# Fitting an antibody to a charged patch on glutaredoxin

This site on a glutaredoxin from Pseudomonadota mixes two kinds of chemistry. Arginines and acidic side chains lie among alanines, leucines and exposed backbone, so a binder must cover nonpolar surface without stripping water from charges it cannot satisfy. The binder here is an antibody Fv.

Target sequence: MPPLTLYQRDDCHLCDQAVEVLAQTRAGDFESVFIDEDAALEAAYGERVPVLRDALGRELDWPFDRTCVRAWLDAVES

Starting heavy and light chains: VH: EVQLVQSGAEVKKPGESLKISCKGSGYTFTNQLIGWVRQMPGKGLEWMGIIAMGKNFIRYSPSFQGQVTISADKSITTAYLQWSSLKASDTAMYYCARDAHLKPYLYWGQGTLVTVSS VL: DIVMTQTPLSSPVTLGQPASISCRSSQSLVDEKGIKYLSWLQQRPGQPPRLLIYDASKRVSGVPDRFSGSGAGTDFTLKISRVEAEDVGVYYCMQEFTLTDTFGGGTKVEIK

Backbone model:
């Protein structure tokens, strides 16, 4: 399974909470994409971070907990 | 291929310091979750703690809090387990393990045998 | 901490016969979506542990289908339908309901 992408900022409390949620899901790995100083990413995600994106382009907006993330991932397996 | 390669066996005396390593091989990811597991001779498995590399997210078992230090250097995809002052009771096999694909501890290192004797 | 209790401590089994291992937790390992945060590990003599079963009943790719997991709430079971010589080793349950994972005490499976 390709890794998840977490769109985030530096120095972001909610983004740190999202990392803890990802640890709880045992997804294992994810790539962090920092939107800071990127005009296109700020326009797309600046009011939304933290945001999860999978390899298929599906996105999950904050807030989410472990059960939300697991359900969101499981929706693709069917 | 994902593999976890641990540092070699150690023979130490009580009171000495030690830092053992667990290096991931294959492609590098920024936020890997690495756990440490102790197995004393002839005994079962004991969870020591987990680190998410790159975020300084660390959780310790209450039994190991303050007894060891878990750390990482994400630039070389390496996690560490460290003692400031070894005891004879630290004699054990130490494993690292990595979560992947919603599976806890899907990948395991080969183990590092630590022997502490006077 | 969630306490994990395994029985039996040792399971001597005739080759080709079934084995059953029980794991009981001090609290429920099932969330509101029905996900069961219980895993089974196998440790063959002289080897690192190996993940067999996750989510109580899902086999890791490459694990033979003679291994099956079941259970809910606080009671979980690993079954080996026909024990083979390569199945000798110690089996551990592990909970990951919290980030502070805990293991059962282990069950030694051996051929008698």
């Amino acid at each position: 399974m390709p890794p998840l992408t977490l769109y985030q900022r530096d120095d972001c409390h909610l983004c740190d909470q999202a990392v803890e949620v990802l640890a709880q899901t045992r997804a294992g790995d994810f790539e962090s994409v920092f939107i800071d100083e990127d005009a296109a990413l700020e326009a797309a995600y600046g009011e939304r971070v933290p945001v999860l994106r999978d390899a298929l382009g599906r996105e999950l907006d904050w807030p989410f907990d472990r059960t939300c993330v697991r359900a969101w991932l499981d929706a693709v397996e069917s | 291929e994902v593999q976890l390669v641990q540092s070699g066996a150690e023979v130490k005396k009580p009171g000495e310091s030690l830092k053992i390593s667990c290096k991931g091989s294959g492609y590098t990811f920024t936020n890997q979750l690495i756990g440490w597991v102790r197995q004393m001779p002839g005994k079962g498995l004991e969870w020591m703690g987990i680190i998410a590399m790159g975020k300084n997210f660390i959780r310790y078992s209450p039994s190991f809090q303050g007894q060891v230090t878990i750390s990482a250097d994400k630039s070389i995809t390496t996690a560490y387990l460290q003692w400031s002052s070894l005891k004879a009771s630290d004699t054990a096999m130490y494993y690292c393990a990595r979560d992947a694909h919603l599976k806890p501890y899907l990948y395991w290192g080969q183990g590092t045998l630590v022997t502490v004797s006077s | 901490d969630i306490v994990m209790t395994q029985t039996p401590l040792s399971s001597p089994v005739t080759l080709g016969q079934p084995a059953s291992i029980s794991c009981r937790s001090s609290q429920s390992l099932v969330d509101e979506k029905g996900i069961k945060y219980l895993s089974w590990l196998q440790q063959r003599p002289g080897q690192p542990p190996r993940l067999l079963i996750y989510d109580a009943s899902k086999r890791v790719s490459g694990v033979p289908d003679r291994f099956s997991g079941s259970g809910a709430g606080t009671d979980f079971t690993l079954k080996i339908s026909r024990v083979e010589a390569e199945d000798v080793g110690v089996y551990y349950c592990m909970q990951e309901f919290t980030l502070t994972d805990t293991f059962g005490g282990g069950t030694k499976v051996e051929i008698k």

All structures and effects on binding are a computer model's plausible guesses, not measurements. Numbering runs sequentially along each chain instead of following an antibody scheme, and residues not marked heavy or light belong to the target.

## Trial 1: heavy L102→D and light Y37→N

Against the starting design, this variant is predicted to bind far more weakly. Heavy L102, in CDR-H3, rests against target T25, A27, R70 and L73 and shares a backbone hydrogen bond with R26. Light Y37, in CDR-L1, touches and hydrogen-bonds to R66. Both swaps remove nonpolar surface, but the variant cannot be placed reliably, so its contacts are unknown. The start remains the running best.

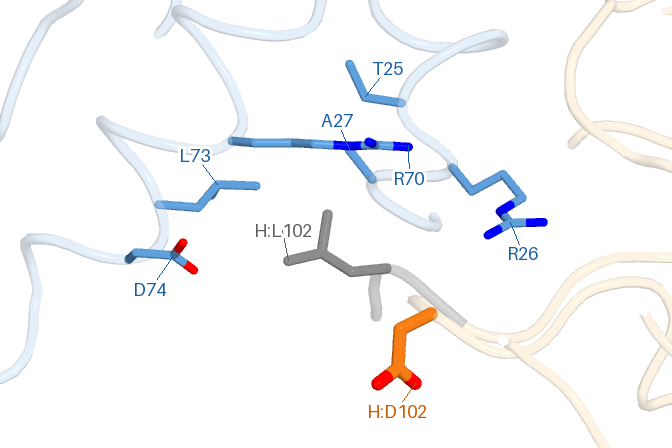
Heavy L102→D, with the old side chain gray, the new one orange, and target residues including R26, R70 and L73 blue. Each close-up shows one of several predicted models, with close polar atoms joined by dashes; some don't hold up in repeat predictions, and the text doesn't count them.

## Trial 2: heavy L102→D

The predicted outcome for this swap alone is a loss, again with an uncertain pose. Aspartate probably pays to bring a charge into leucine's partly nonpolar niche. The loss is smaller than in trial 1, suggesting that light Y37→N adds damage there.

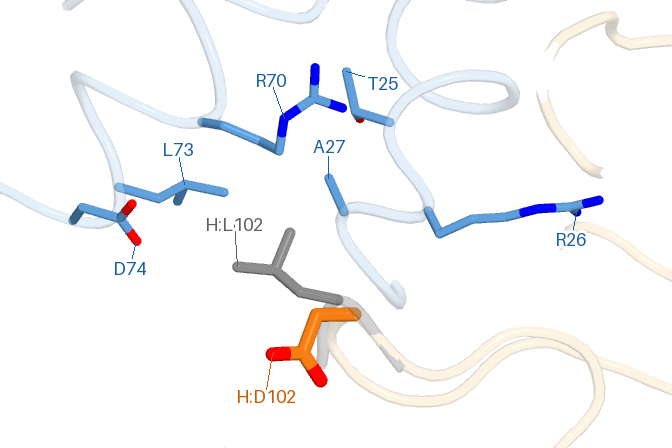
Heavy L102→D beside target T25, A27, R70, L73 and D74.

## Trial 3: heavy F29→V and light L99→I

This pair leaves modelled binding about where it is. In CDR-H1, heavy V29 keeps the ring's contacts with target P3 and D29 and adds F30. In CDR-L3, light I99 covers A23 and Q24 as leucine does. Both positions appear to tolerate another hydrophobic shape, but neither swap is kept.

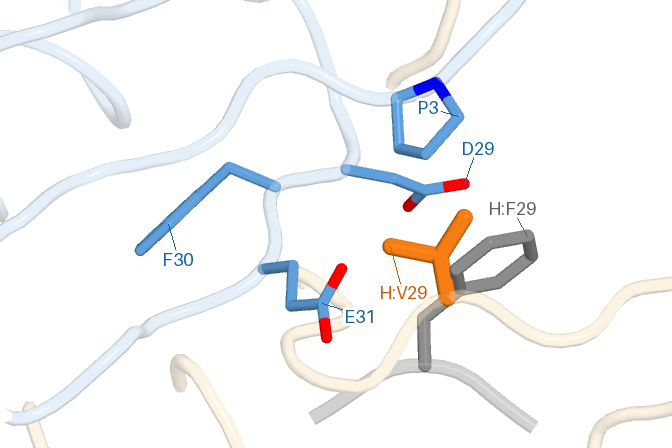
Heavy F29→V with target P3, D29, F30 and E31.

## Trial 4: heavy L102→G

The glycine variant is expected to bind less tightly than the running best. The backbone bond to target R26 survives, but packing against T25, A27, R70 and L73 disappears, and light E32 lets go of T67. Since glycine adds no charge, the leucine side chain itself seems to matter, by filling space or steadying the loop.

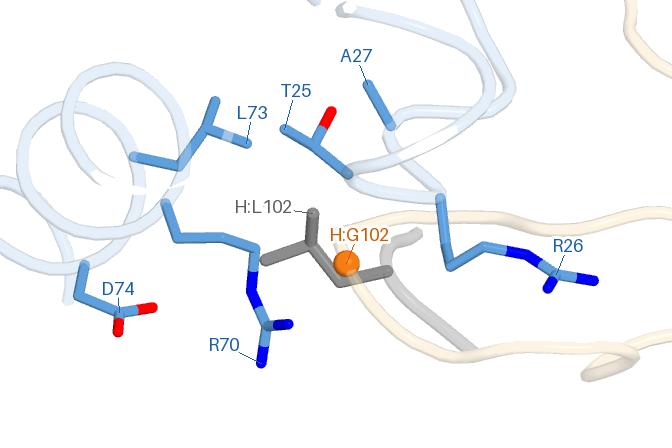
Heavy L102→G among target T25, R26, A27, R70 and L73.

## Trial 5: heavy Q32→Y and light L99→S

Versus the running best, this variant's computed binding is weaker. Heavy Q32, in CDR-H1, only grazes target D29, and tyrosine only grazes G28. Light S99 keeps A23 but loses leucine's contact with Q24. The binder also shifts, gaining some contacts while pulling heavy N31 off F30 and S32, so neither swap can take the blame alone.

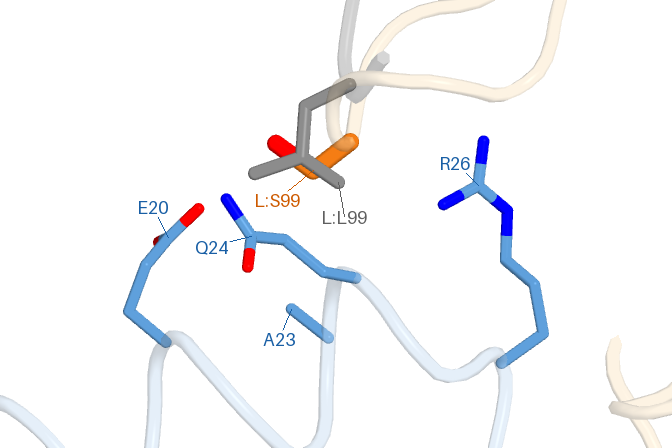
Light L99→S near target E20, A23, Q24 and R26.

## Trial 6: heavy D99→G and heavy L102→K

For these CDR-H3 swaps, the prediction is a loss. Heavy G99 gives up aspartate's salt bridge and packing with target R26. Heavy K102 pairs with D74, but brings a positive charge close to R70 and loses leucine's contacts with T25, A27 and L73. The new ion pair apparently cannot cover the combined cost.

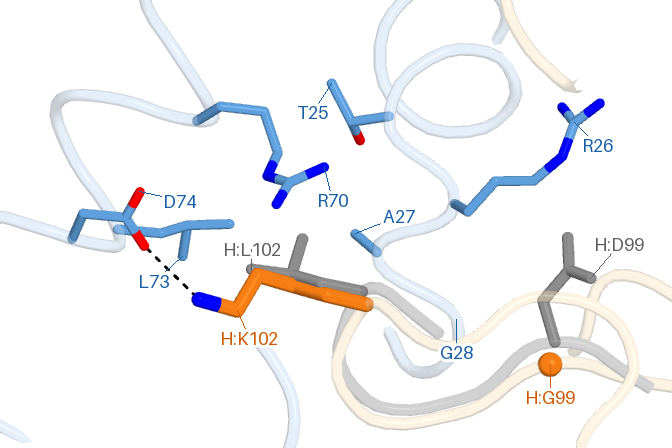
Heavy L102→K and heavy D99→G with target R26, R70, L73 and D74.

## Trial 7: heavy F29→W and light I35→L

Together, these swaps hardly move predicted binding. Heavy W29 retains target P3 and D29 and extends to E31, while light L35, in CDR-L1, lies against R70 as isoleucine does. Light D31 replaces light E32 as a hydrogen-bond partner for T67. These exchanges seem to balance, and the start stays the running best.

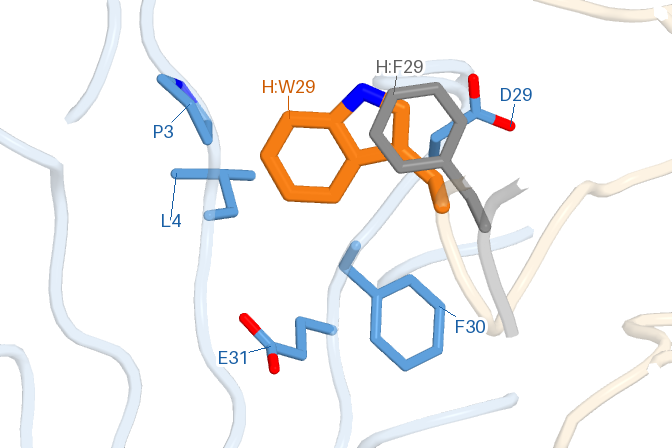
Heavy F29→W alongside target P3, D29 and E31.

## Trial 8: heavy F29→Y and light E96→S

This variant is predicted to bind more tightly and becomes the running best. Heavy Y29 stays against target D29 and trades packing on P3 for a hydrogen bond to the backbone of M1. In CDR-L3, light S96 keeps the backbone bond to R66 while shedding a negative charge. The added hydrogen bond could help, as could having one less carboxylate to desolvate; the trial does not separate them.

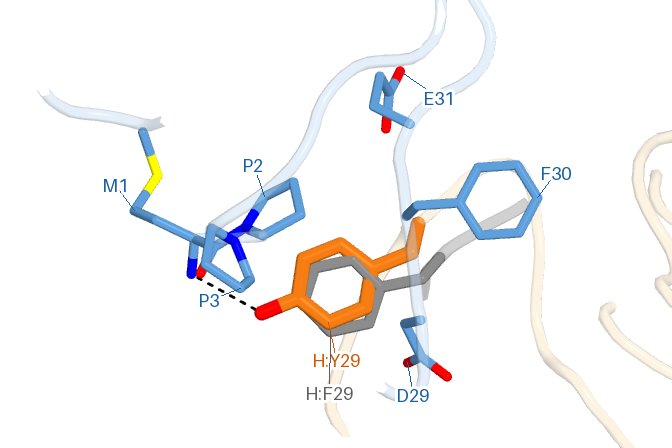
Heavy F29→Y with target M1, P2, P3 and D29.

## Trial 9: heavy R98→K and light I35→E

Compared with the new running best, this variant is modelled to bind about the same. Heavy K98, in CDR-H3, preserves the salt bridge to target D29. Light E35 replaces packing against R70 with a salt bridge, but also approaches acidic D74, so attraction and repulsion may cancel. Neither swap is kept.

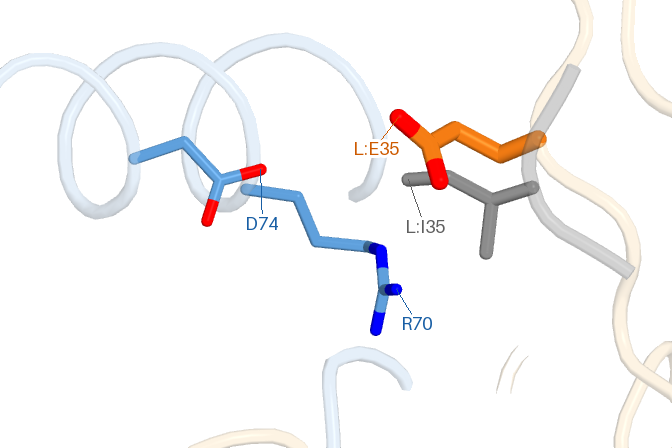
Light I35→E with target R70 and D74.

## Trial 10: heavy N31→Y

The computed outcome for this CDR-H1 swap is a wash. Tyrosine keeps the backbone bond and packing with target F30, and leans against S32 where asparagine hydrogen-bonds to it. Main-chain bonds need no particular side chain, which may explain the tolerance. Asparagine stays.

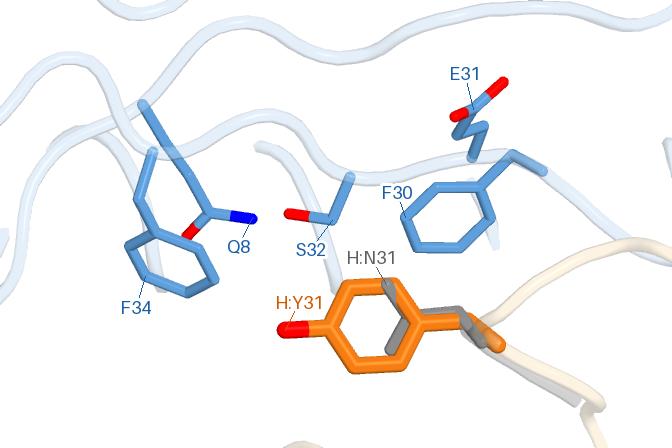
Heavy N31→Y near target Q8, F30, S32 and F34.

## Trial 11: heavy N31→F and heavy D99→Y

This pairing impairs predicted binding. Heavy F31 holds target F30 and reaches V19, but loses the hydrogen bond to S32. Heavy Y99 still touches R26 without the salt bridge, while heavy H101 and heavy K103 lose their backbone bonds to A27 and R26. Given the ring tolerated in trial 10, a disturbed CDR-H3 is the likelier cause, though neither swap is isolated.

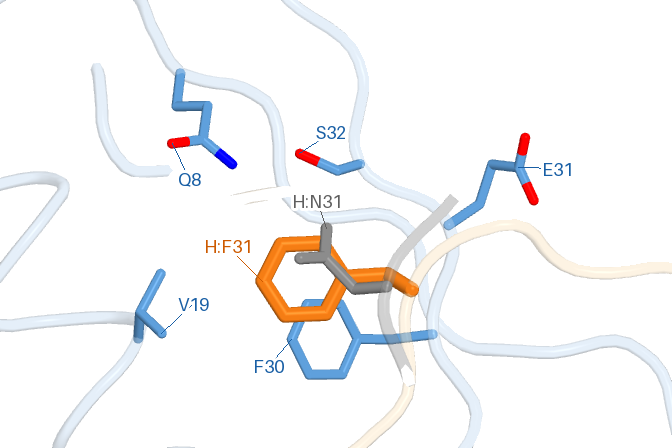
Heavy N31→F beside target V19, F30 and S32.

## Trial 12: heavy L102→I and light F97→Y

This variant is expected to bind about as tightly as the running best, which stands. Heavy I102 keeps the backbone bond to target R26 and the contact with R70, but loses A27. Light Y97, in CDR-L3, bonds to R66 through its backbone just as phenylalanine does. Preserving aliphatic bulk probably lets isoleucine stand in for leucine here.

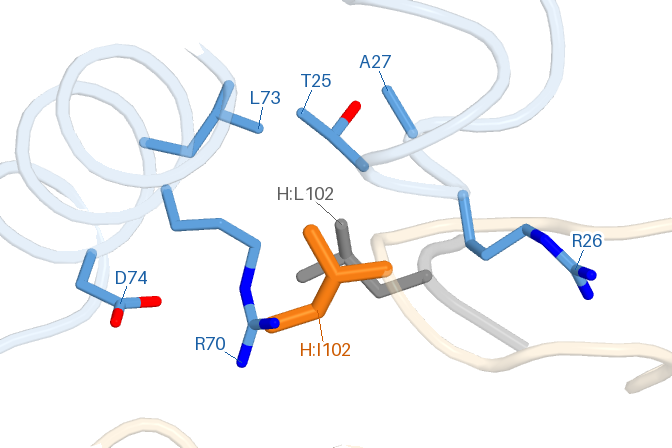
Heavy L102→I with target R26, A27, R70 and L73.

## Trial 13: heavy H101→R

Set against the running best, this variant is predicted to bind far more tightly, and it is carried forward. Histidine, in CDR-H3, offers a backbone bond to target A27. Arginine instead lies against M1, L4, A27 and L73 and hydrogen-bonds to the backbone of P2, while heavy L102 regains a contact with L73 lost in trial 8. Arginine probably suits this spot because its long stem crosses nonpolar surface and its tip can donate to a backbone carbonyl.

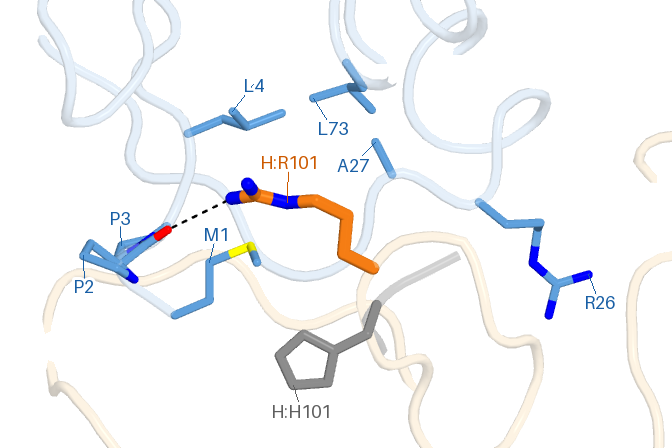
Heavy H101→R among target M1, P2, L4, A27 and L73.

## Trial 14: heavy D99→L and heavy L102→I

The modelled result of these swaps is a large loss, and both are dropped. In the running best, heavy D99 forms a salt bridge with target R26, and heavy L102 contacts R70 and L73. Leucine cannot make that bridge, and isoleucine may fit differently beside heavy R101. With no dependable pose for the variant, contacts cannot settle the cause.

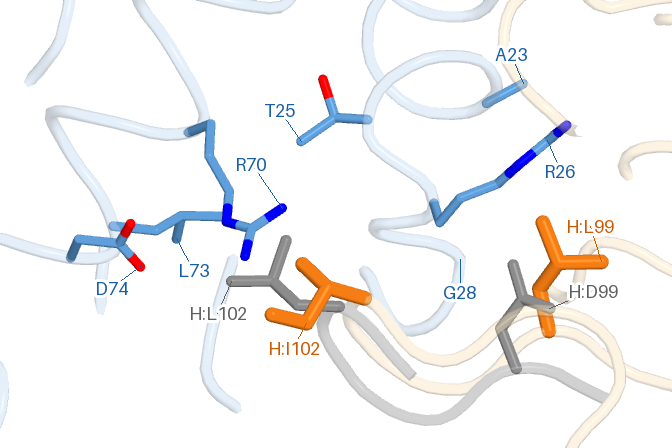
Heavy L102→I and heavy D99→L with target R26, G28, R70 and L73.

## Trial 15: heavy A52→V and heavy D99→I

This pair improves predicted binding and is kept. In CDR-H2, heavy A52 scarcely reaches target V19, whereas valine sits against both V19 and F30. Heavy I99 replaces the salt bridge to R26 with packing, and the backbones of light S96 and light T98 now hydrogen-bond to that arginine. Better hydrophobic filling and new partners for R26 may outweigh the lost bridge, but neither swap is tested alone.

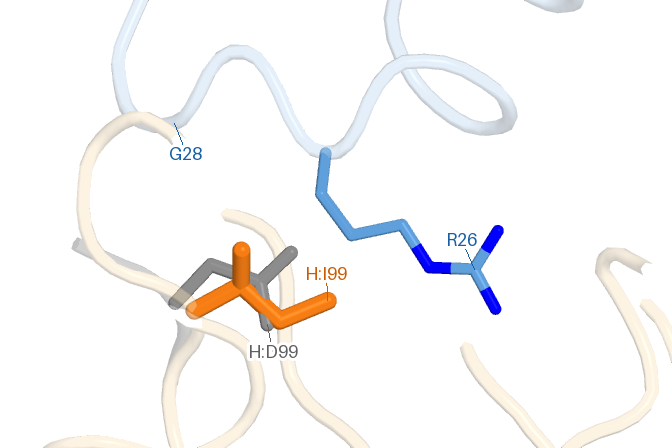
Heavy D99→I next to target R26 and G28.

## The design with heavy F29→Y, A52→V, D99→I, H101→R and light E96→S

The trial 15 variant ranks best overall. It is predicted to bind far more tightly than the start, with a confidently modelled interface.

Final sequences: VH: EVQLVQSGAEVKKPGESLKISCKGSGYTYTNQLIGWVRQMPGKGLEWMGIIVMGKNFIRYSPSFQGQVTISADKSITTAYLQWSSLKASDTAMYYCARIARLKPYLYWGQGTLVTVSS VL: DIVMTQTPLSSPVTLGQPASISCRSSQSLVDEKGIKYLSWLQQRPGQPPRLLIYDASKRVSGVPDRFSGSGAGTDFTLKISRVEAEDVGVYYCMQSFTLTDTFGGGTKVEIK

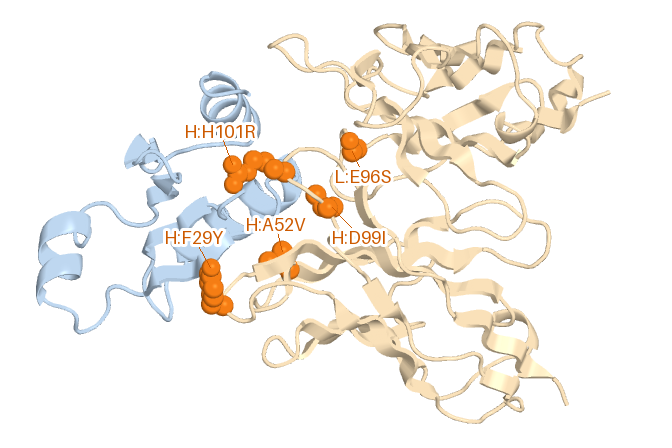
The final complex, with the target pale blue, the binder pale orange and side chains that differ from the start as orange spheres.

## What this target wants from a binder

The predictions favor a CDR-H3 that covers the surface around target A27 and L73. Arginine at heavy 101, combining reach with hydrogen bonding, is the clearest preference. At heavy 102 they favor leucine and disfavor aspartate and glycine; lysine appears only in a losing pair, and isoleucine depends on context.

Around that core, the best model places heavy V52 and heavy F57 against target V19, heavy N31 along F30, light L99 against A23 and Q24, and light Y37 against R66. Salt bridges join heavy R59 to E20, heavy R98 to D29, light D55 to R70 and light D101 to R26. Heavy 29 appears to accept several hydrophobic shapes, with tyrosine favored alongside light S96.

Heavy 99 calls for care: isoleucine is favored together with heavy V52, while glycine, tyrosine and leucine all occur in losing pairs. The predictions also argue against disturbing the backbone fit of CDR-H3 or shedding hydrophobic bulk near target R70 and L73. They show no reward for adding a charge beside R70 and D74, where attracting one can mean repelling the other.